Designing a minibinder for a DUF2188 domain-containing protein

The target is a DUF2188 domain-containing protein from Rhodanobacteraceae.

Target sequence: MVVYTLKQADDGQWSICRLGMPLFTQMQLSPAIKLAREVARDEHHRNGQPTSVEMRGLGSLMRLAHFDRAAGTTAA

Starting binder sequence: SREELEEILDELIDLLDDDSEDFLEKIGKIMERIQEIEEEFKEEPGSEEAKELLDNVINLFGFALEMFFERIKKQ

Computed backbone of the complex, before any changes:
Amino acid sequence: MVVYTLKQADDGQWSICRLGMPLFTQMQLSPAIKLAREVARDEHHRNGQPTSVEMRGLGSLMRLAHFDRAAGTTAA
Amino acid sequence: SREELEEILDELIDLLDDDSEDFLEKIGKIMERIQEIEEEFKEEPGSEEAKELLDNVINLFGFALEMFFERIKKQ
Repeated sequence: MVVYTLKQADDGQWSICRLGMPLFTQMQLSPAIKLAREVARDEHHRNGQPTSVEMRGLGSLMRLAHFDRAAGTTAA
Repeated sequence: SREELEEILDELIDLLDDDSEDFLEKIGKIMERIQEIEEEFKEEPGSEEAKELLDNVINLFGFALEMFFERIKKQ
């Protein structure tokens, strides 16, 4: 599974990390989450790889998106 | 309902950066929808995926409130 993670830098800005590697940085949180969800969905659609988007909240991990088996059959 | 939870999740994501004056009104309406879904789950629990999504929505709701209060403290 490919995991996208939202991380907050010391300056308060957000980054999107794919498997620990920063891909996009210096973002506001809402756009960062939306972009991470779009990129994760797109990767899943292109290669069938299970993907998810995660962010650590108030001591717990939140899953903000999960794309697993329904690449061509989702939400319909 | 899972579809309602997905919609609430999308709305909460938008609210994480929201500085608008009607933030509290928006969050209050979301709280009401969450409470209604919680009552539905008491009578007819959904799938494990729906329960997990509800937990994620509740956690994100709390996180959105914390982000808002942090923004207020800086104003």

Nothing here is measured in an experiment: structures and binding effects alike are computational predictions.

The binder's first helix carries I13, which lies against target I33, K34 and R37 and makes a backbone hydrogen bond to S30, and D17, which hydrogen-bonds to the backbone of target L29 and S30. Does the I13L and D17E variant bind less well than the starting design? Yes, it is predicted to bind far less well, and the start remains the running best. No reliable bound arrangement emerges. Both mutations conserve chemistry, so shape or reach may matter here, though neither can be blamed alone.

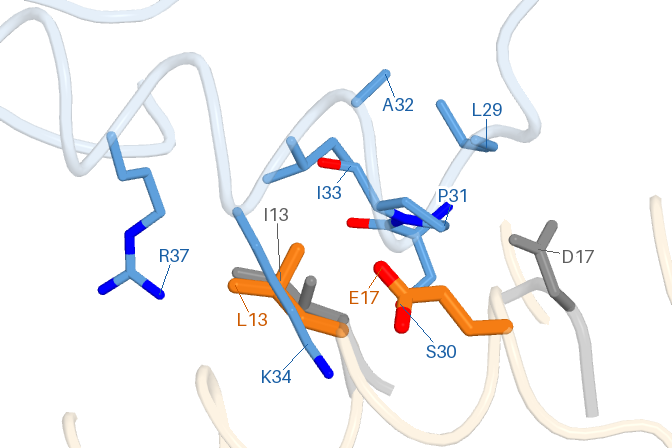
I13L and D17E laid onto the earlier pose near target L29, S30, I33, K34 and R37, with old side chains gray, new ones orange and target residues blue. The close-ups each come from a single predicted structure, whose polar contacts are dashed; some don't hold up in repeat predictions, and the text doesn't count them.

Binder F63, on the third helix, spreads across target W14, L29, M55, G57 and M62. Does F63I improve, impair or maintain binding? It likely impairs it. Isoleucine keeps M55, G57 and M62 and adds L58, but misses W14 and L29. A smaller, branched side chain probably covers this hydrophobic patch less fully than a ring.

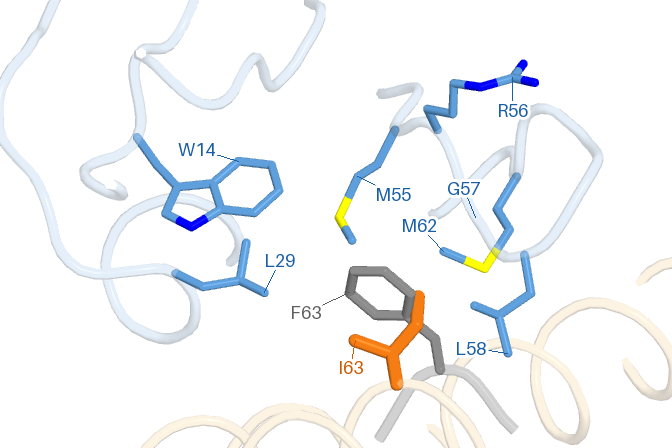
F63I with target W14, L29, M55, G57, L58 and M62.

Would I13R, replacing the binder isoleucine beside target I33, K34 and R37, be preferred over the running best? No, the running best is predicted to bind far better. The variant cannot be placed with confidence. Arginine plausibly crowds the site and brings positive charge beside two positive target residues.

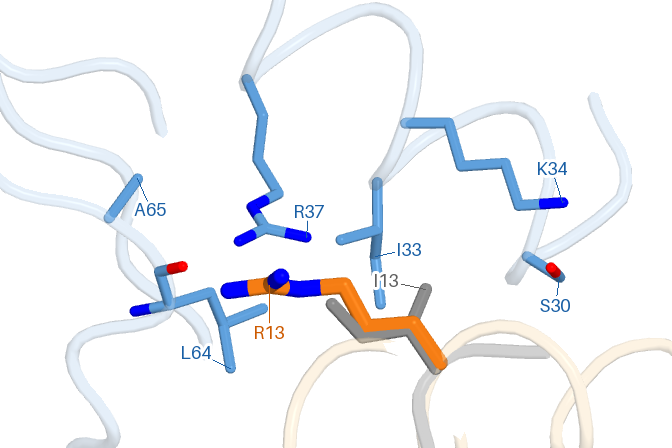
I13R laid onto the earlier pose near target S30, I33, K34 and R37.

What consequence does D17W have, given the binder aspartate's hydrogen bonds to target L29 and S30? Predicted binding becomes far weaker, again without a trustworthy pose. Backbone NH groups at the start of a target helix suit a carboxylate, and bulky tryptophan presumably cannot stand in for one.

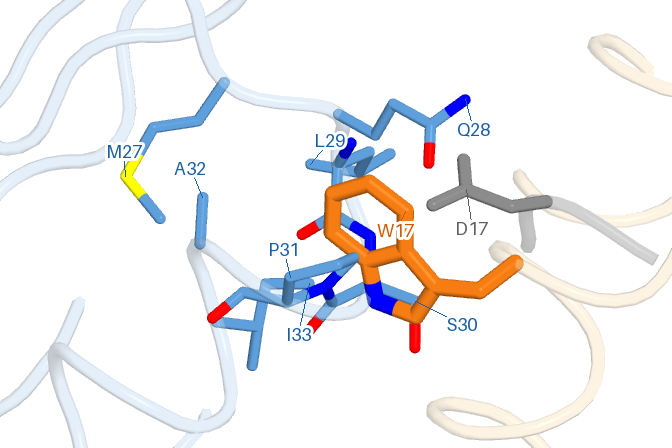
D17W laid onto the earlier pose near target Q28, L29, S30 and P31.

Binder E6, on the first helix, only grazes target R37. Does the E6Q variant bind less well than the running best? No, it is predicted to bind better, and it becomes the running best. Glutamine drops the negative charge but stays just as peripheral, so the contacts do not explain the gain.

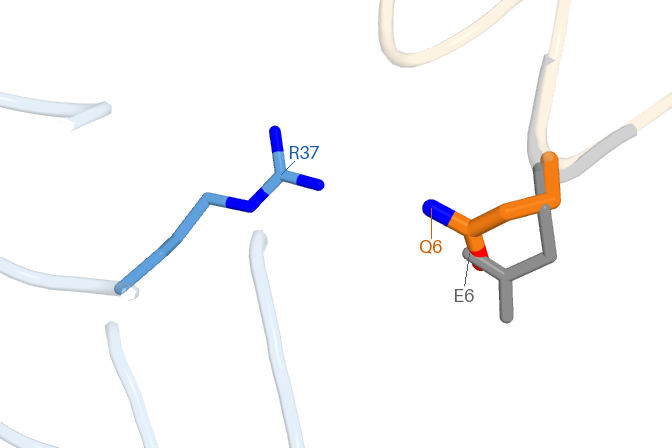
E6Q with target R37.

Binder N59, on the third helix, rests against target M62. Is N59K likely to improve, impair or maintain binding? It improves predicted binding and is carried forward. Lysine keeps M62, adds target S60 and hydrogen-bonds to the backbone of L61, while binder I13 loses touch with R37. Its length probably lets it lie along the target strand and reach a free carbonyl.

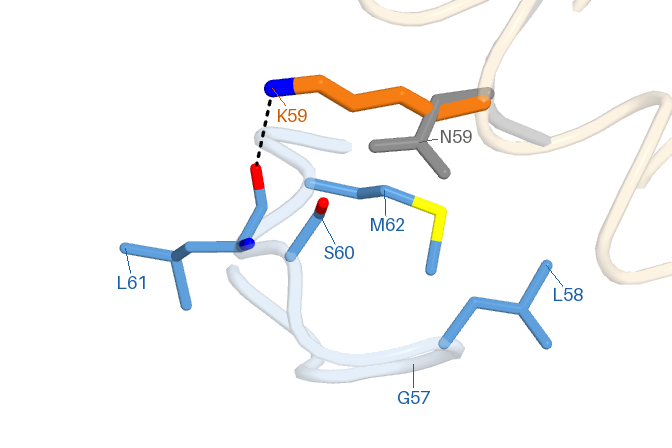
N59K with target S60, L61 and M62.

Further along that helix, binder G62 skims target L58 and binder E66 leans against it. Would G62Y with E66H be preferred over the running best? Yes, the pair is predicted to bind better, and both mutations are kept. Y62 still only skims L58, and H66 maintains the contact. The rings may shelter the leucine, or replacing glycine may steady the helix, but this step cannot divide the credit.

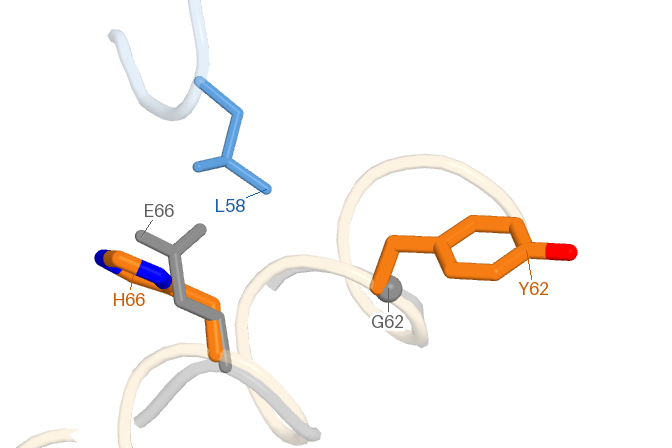
G62Y and E66H with target L58.

Binder N56 sits against target R63 and hydrogen-bonds to its backbone. What does N56D do to binding? Predicted binding is about unchanged, so the running best stays. Aspartate preserves both interactions, suggesting that a short polar side chain serves here with or without a charge.

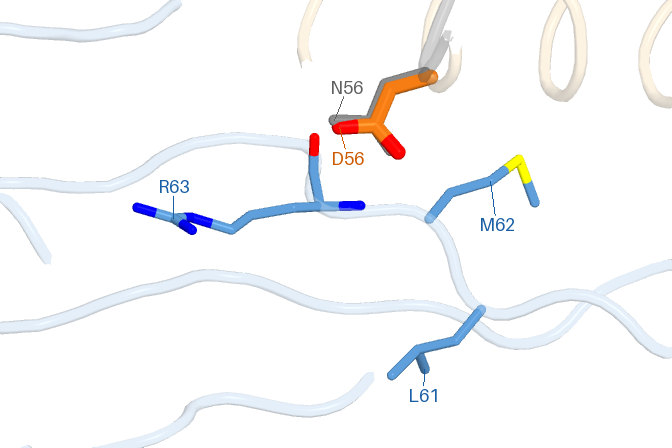
N56D with target L61, M62 and R63.

Binder L16, on the first helix, touches target L29. Does the L16V variant bind less well than the running best? No, it is predicted to bind about as well, and is not adopted. Valine meets both L29 and S30, and binder F63 also reaches L29. The site appears to tolerate a smaller hydrophobic residue.

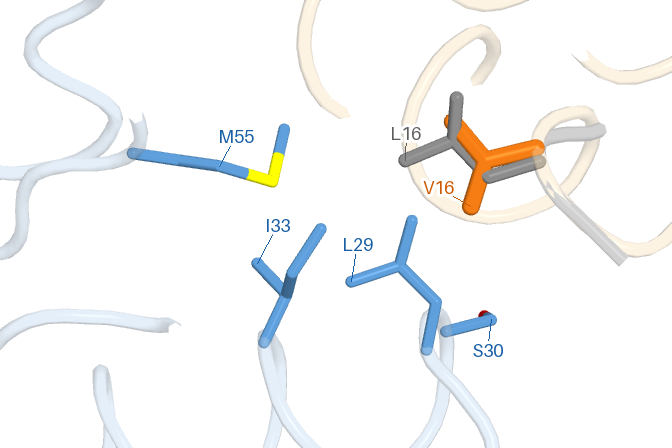
L16V with target L29, S30, I33 and M55.

Binder L60 nestles against target M62 and L64, while binder Y62 brushes L58. Do L60F and Y62A together improve, impair or maintain binding? They likely impair it greatly. F60 adds target I33 and M55, and A62 remains marginal, but binder D17 loses its hold on L29 and binder K59 its hydrogen bond to L61. The larger residue may disturb the fit, or the tyrosine may matter more than its light contact suggests.

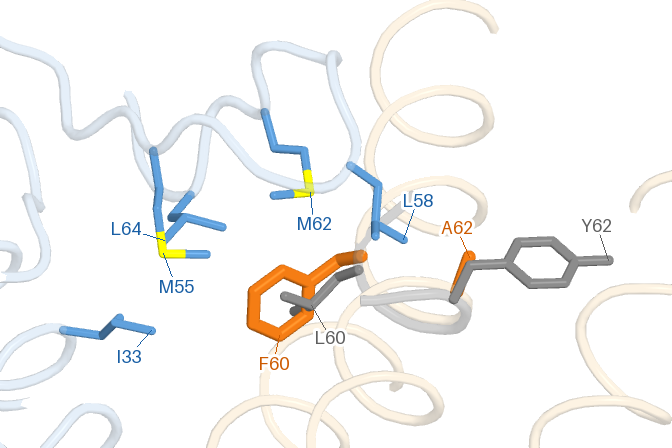
L60F and Y62A with target I33, M55, L58, M62 and L64.

Binder L24 and K42, on the second helix, make no lasting contact with the target. Would L24P with K42E be preferred over the running best? No, neither design is predicted to bind better, and the mutations are dropped. Both positions stay off the interface. Proline can disrupt a helix, so this says little about the binder's stability.

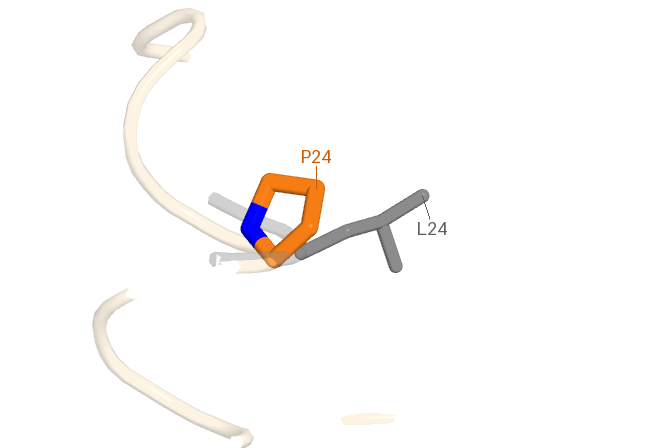
L24P, with no target residue close enough to be drawn.

What follows from combining L16V and L60F, at the binder leucines that touch target L29 and target M62 and L64, respectively? Predicted binding stays about the same, and the running best stands. V16 meets L29 and S30, and F60 again adds I33 and M55, while binder K59 loses its hydrogen bond. Phenylalanine can therefore be accommodated. Y62A may have caused the earlier drop, although the smaller V16 could instead be making room for the ring.

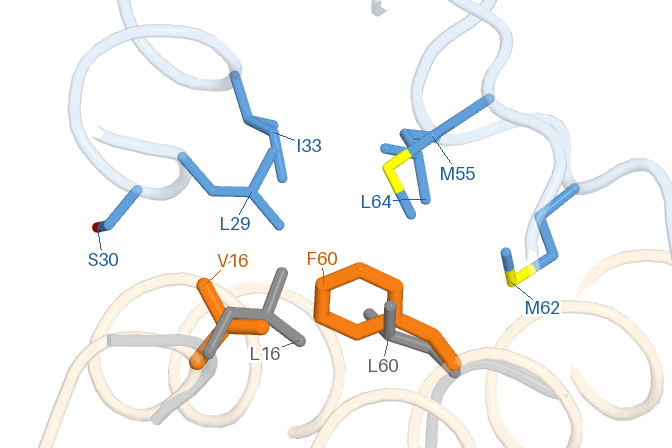
L16V and L60F with target L29, S30, I33, M55, M62 and L64.

Binder D14, on the first helix, forms a salt bridge with target K34. Does the D14P variant bind less well than the running best? Yes, it is predicted to bind less well. Proline gives up the salt bridge and only brushes target S30. The lost charge pair and strain in the helix may both contribute.

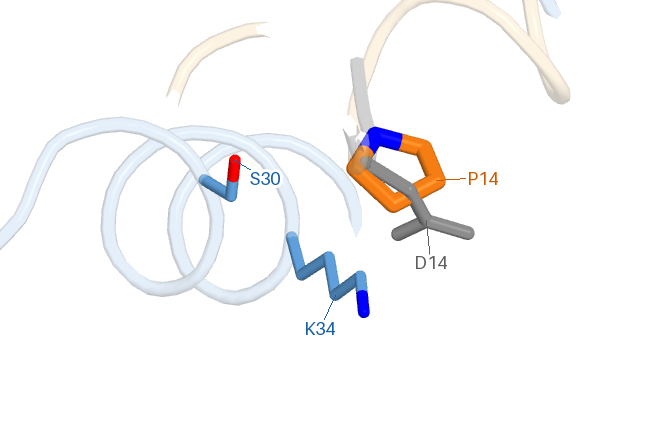
D14P with target S30 and K34.

In the running best, binder D17 hydrogen-bonds to target L29 and S30, and binder F63 covers target M55, G57, L58 and M62. Will D17E with F63L improve, impair or maintain binding? The pair likely impairs it. E17 keeps the backbone bonds and touches target Q28 but loses a further bond to S30, while L63 hardly reaches its patch. Losing the ring is a plausible cause, as with F63I, but is not isolated. Since glutamate permits a pose here, I13L becomes the likelier suspect in the first step.

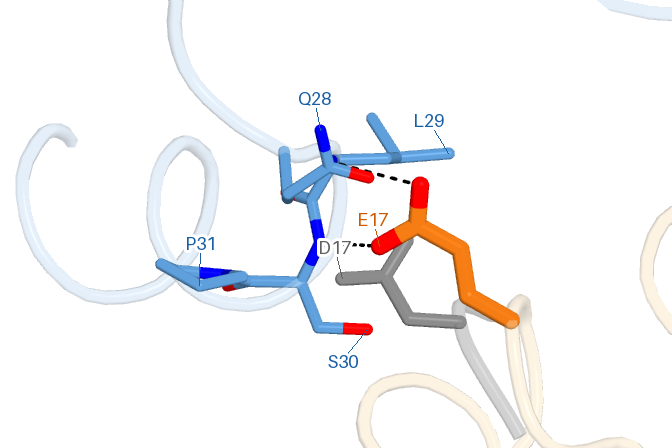
D17E with target Q28, L29, S30 and P31.

Binder K59 lies along target S60 and M62 and bonds to the L61 backbone, and binder L60 contacts target M62 and L64. Would K59A with L60Q be preferred over the running best? No, the running best is predicted to bind far better. Both new residues make only glancing contact, and the binder shifts, breaking the salt bridges from its D10 and E52 to target R37 and R63. Together, the original side chains probably hold the third helix in place.

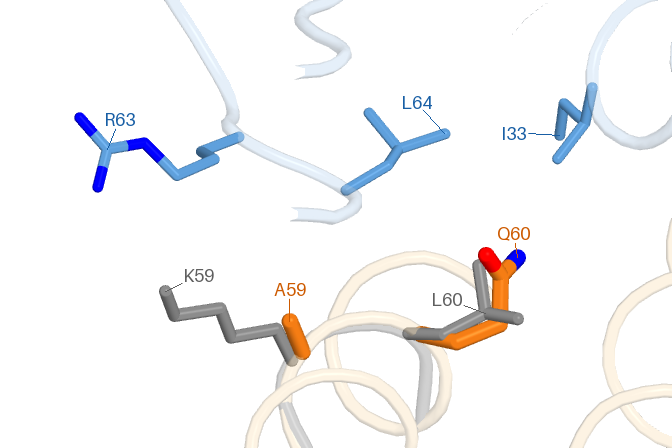
K59A and L60Q, with the old binder laid onto the new pose, near target I33, R63 and L64.

Binder D55 is on the third helix but has no persistent target contact. What consequence does D55S have? Essentially none for predicted binding, and it is not kept. Serine makes no steady contact either, so this position probably contributes little.

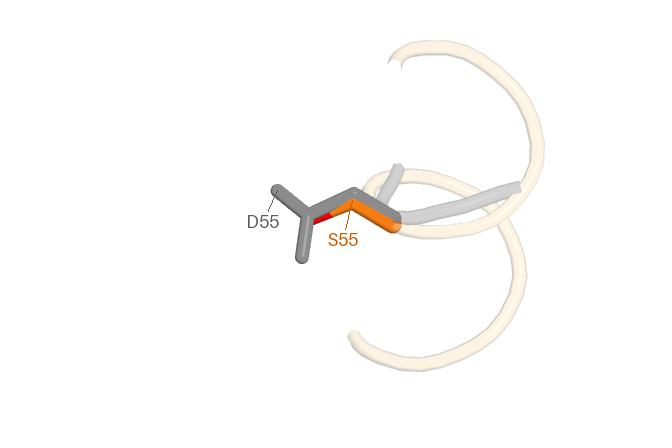
D55S, with no target residue close enough to be drawn.

Binder P45 sits in a loop, without a stable target contact. Does the P45G variant bind less well than the running best? No, it is predicted to bind about as well, leaving the running best in place. Glycine also stays clear of the target, and any added flexibility seems not to affect the interface.

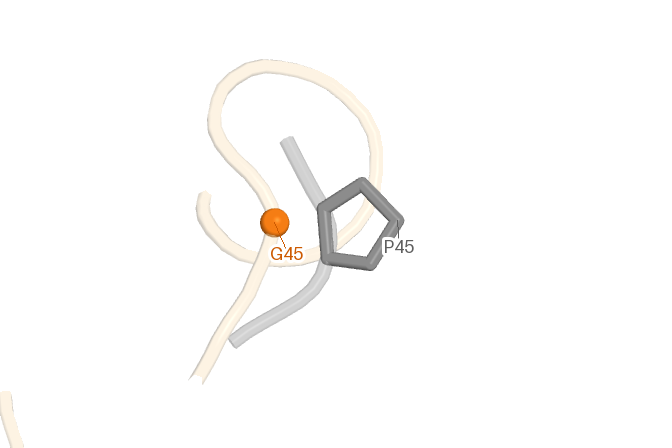
P45G, with no target residue close enough to be drawn.

Binder D14 pairs with target K34, and binder N56 hydrogen-bonds to the backbone of target R63. Do D14L and N56Y together improve, impair or maintain binding? They likely impair it severely. L14 touches K34 without a salt bridge, Y56 lies against target M62 and R63 without the hydrogen bond, and binder K59 loses its bond to L61. Nonpolar contact apparently fails to replace these polar links, though each mutation's share is unknown.

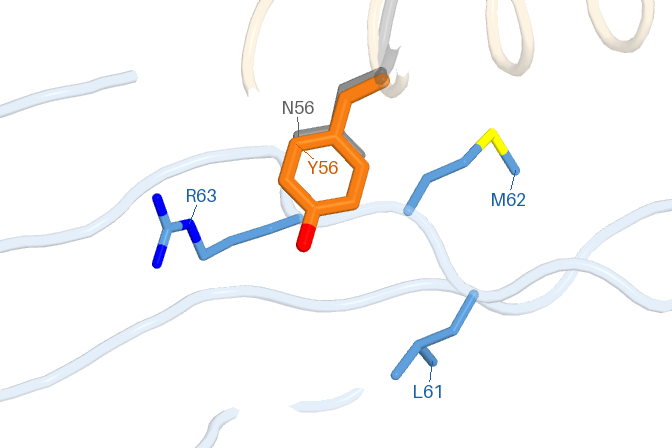
N56Y with target L61, M62 and R63.

The best design overall carries E6Q, N59K, G62Y and E66H. It is predicted to bind far better than the start, with a confidently modelled interface.

Final binder sequence: SREELQEILDELIDLLDDDSEDFLEKIGKIMERIQEIEEEFKEEPGSEEAKELLDNVIKLFYFALHMFFERIKKQ

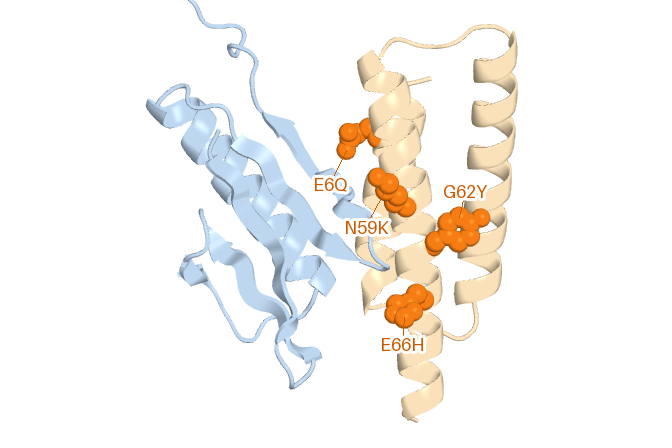
The whole final complex, with the target pale blue, the binder pale orange and side chains that differ from the start as orange spheres.

Against the target's helix, the predictions favor isoleucine at binder position 13, a carboxylate at 17, preferably aspartate, for the L29 and S30 backbone, and aspartate at 14 for K34. Leucine or valine serves at binder 16, and glutamine is favored over glutamate at 6. Binder D10 and E52 pair with target R37 and R63, though neither is tested by mutation.

Against the target's strands, the predictions favor lysine at binder 59, asparagine or aspartate at 56, a hydrophobic residue such as leucine at 60, and phenylalanine at 63, with the Y62 and H66 pair beside target L58. They disfavor arginine at binder 13, tryptophan at 17, proline at 14, a smaller aliphatic residue at 63, and combinations that strip away the salt bridges and backbone hydrogen bonds around the hydrophobic center.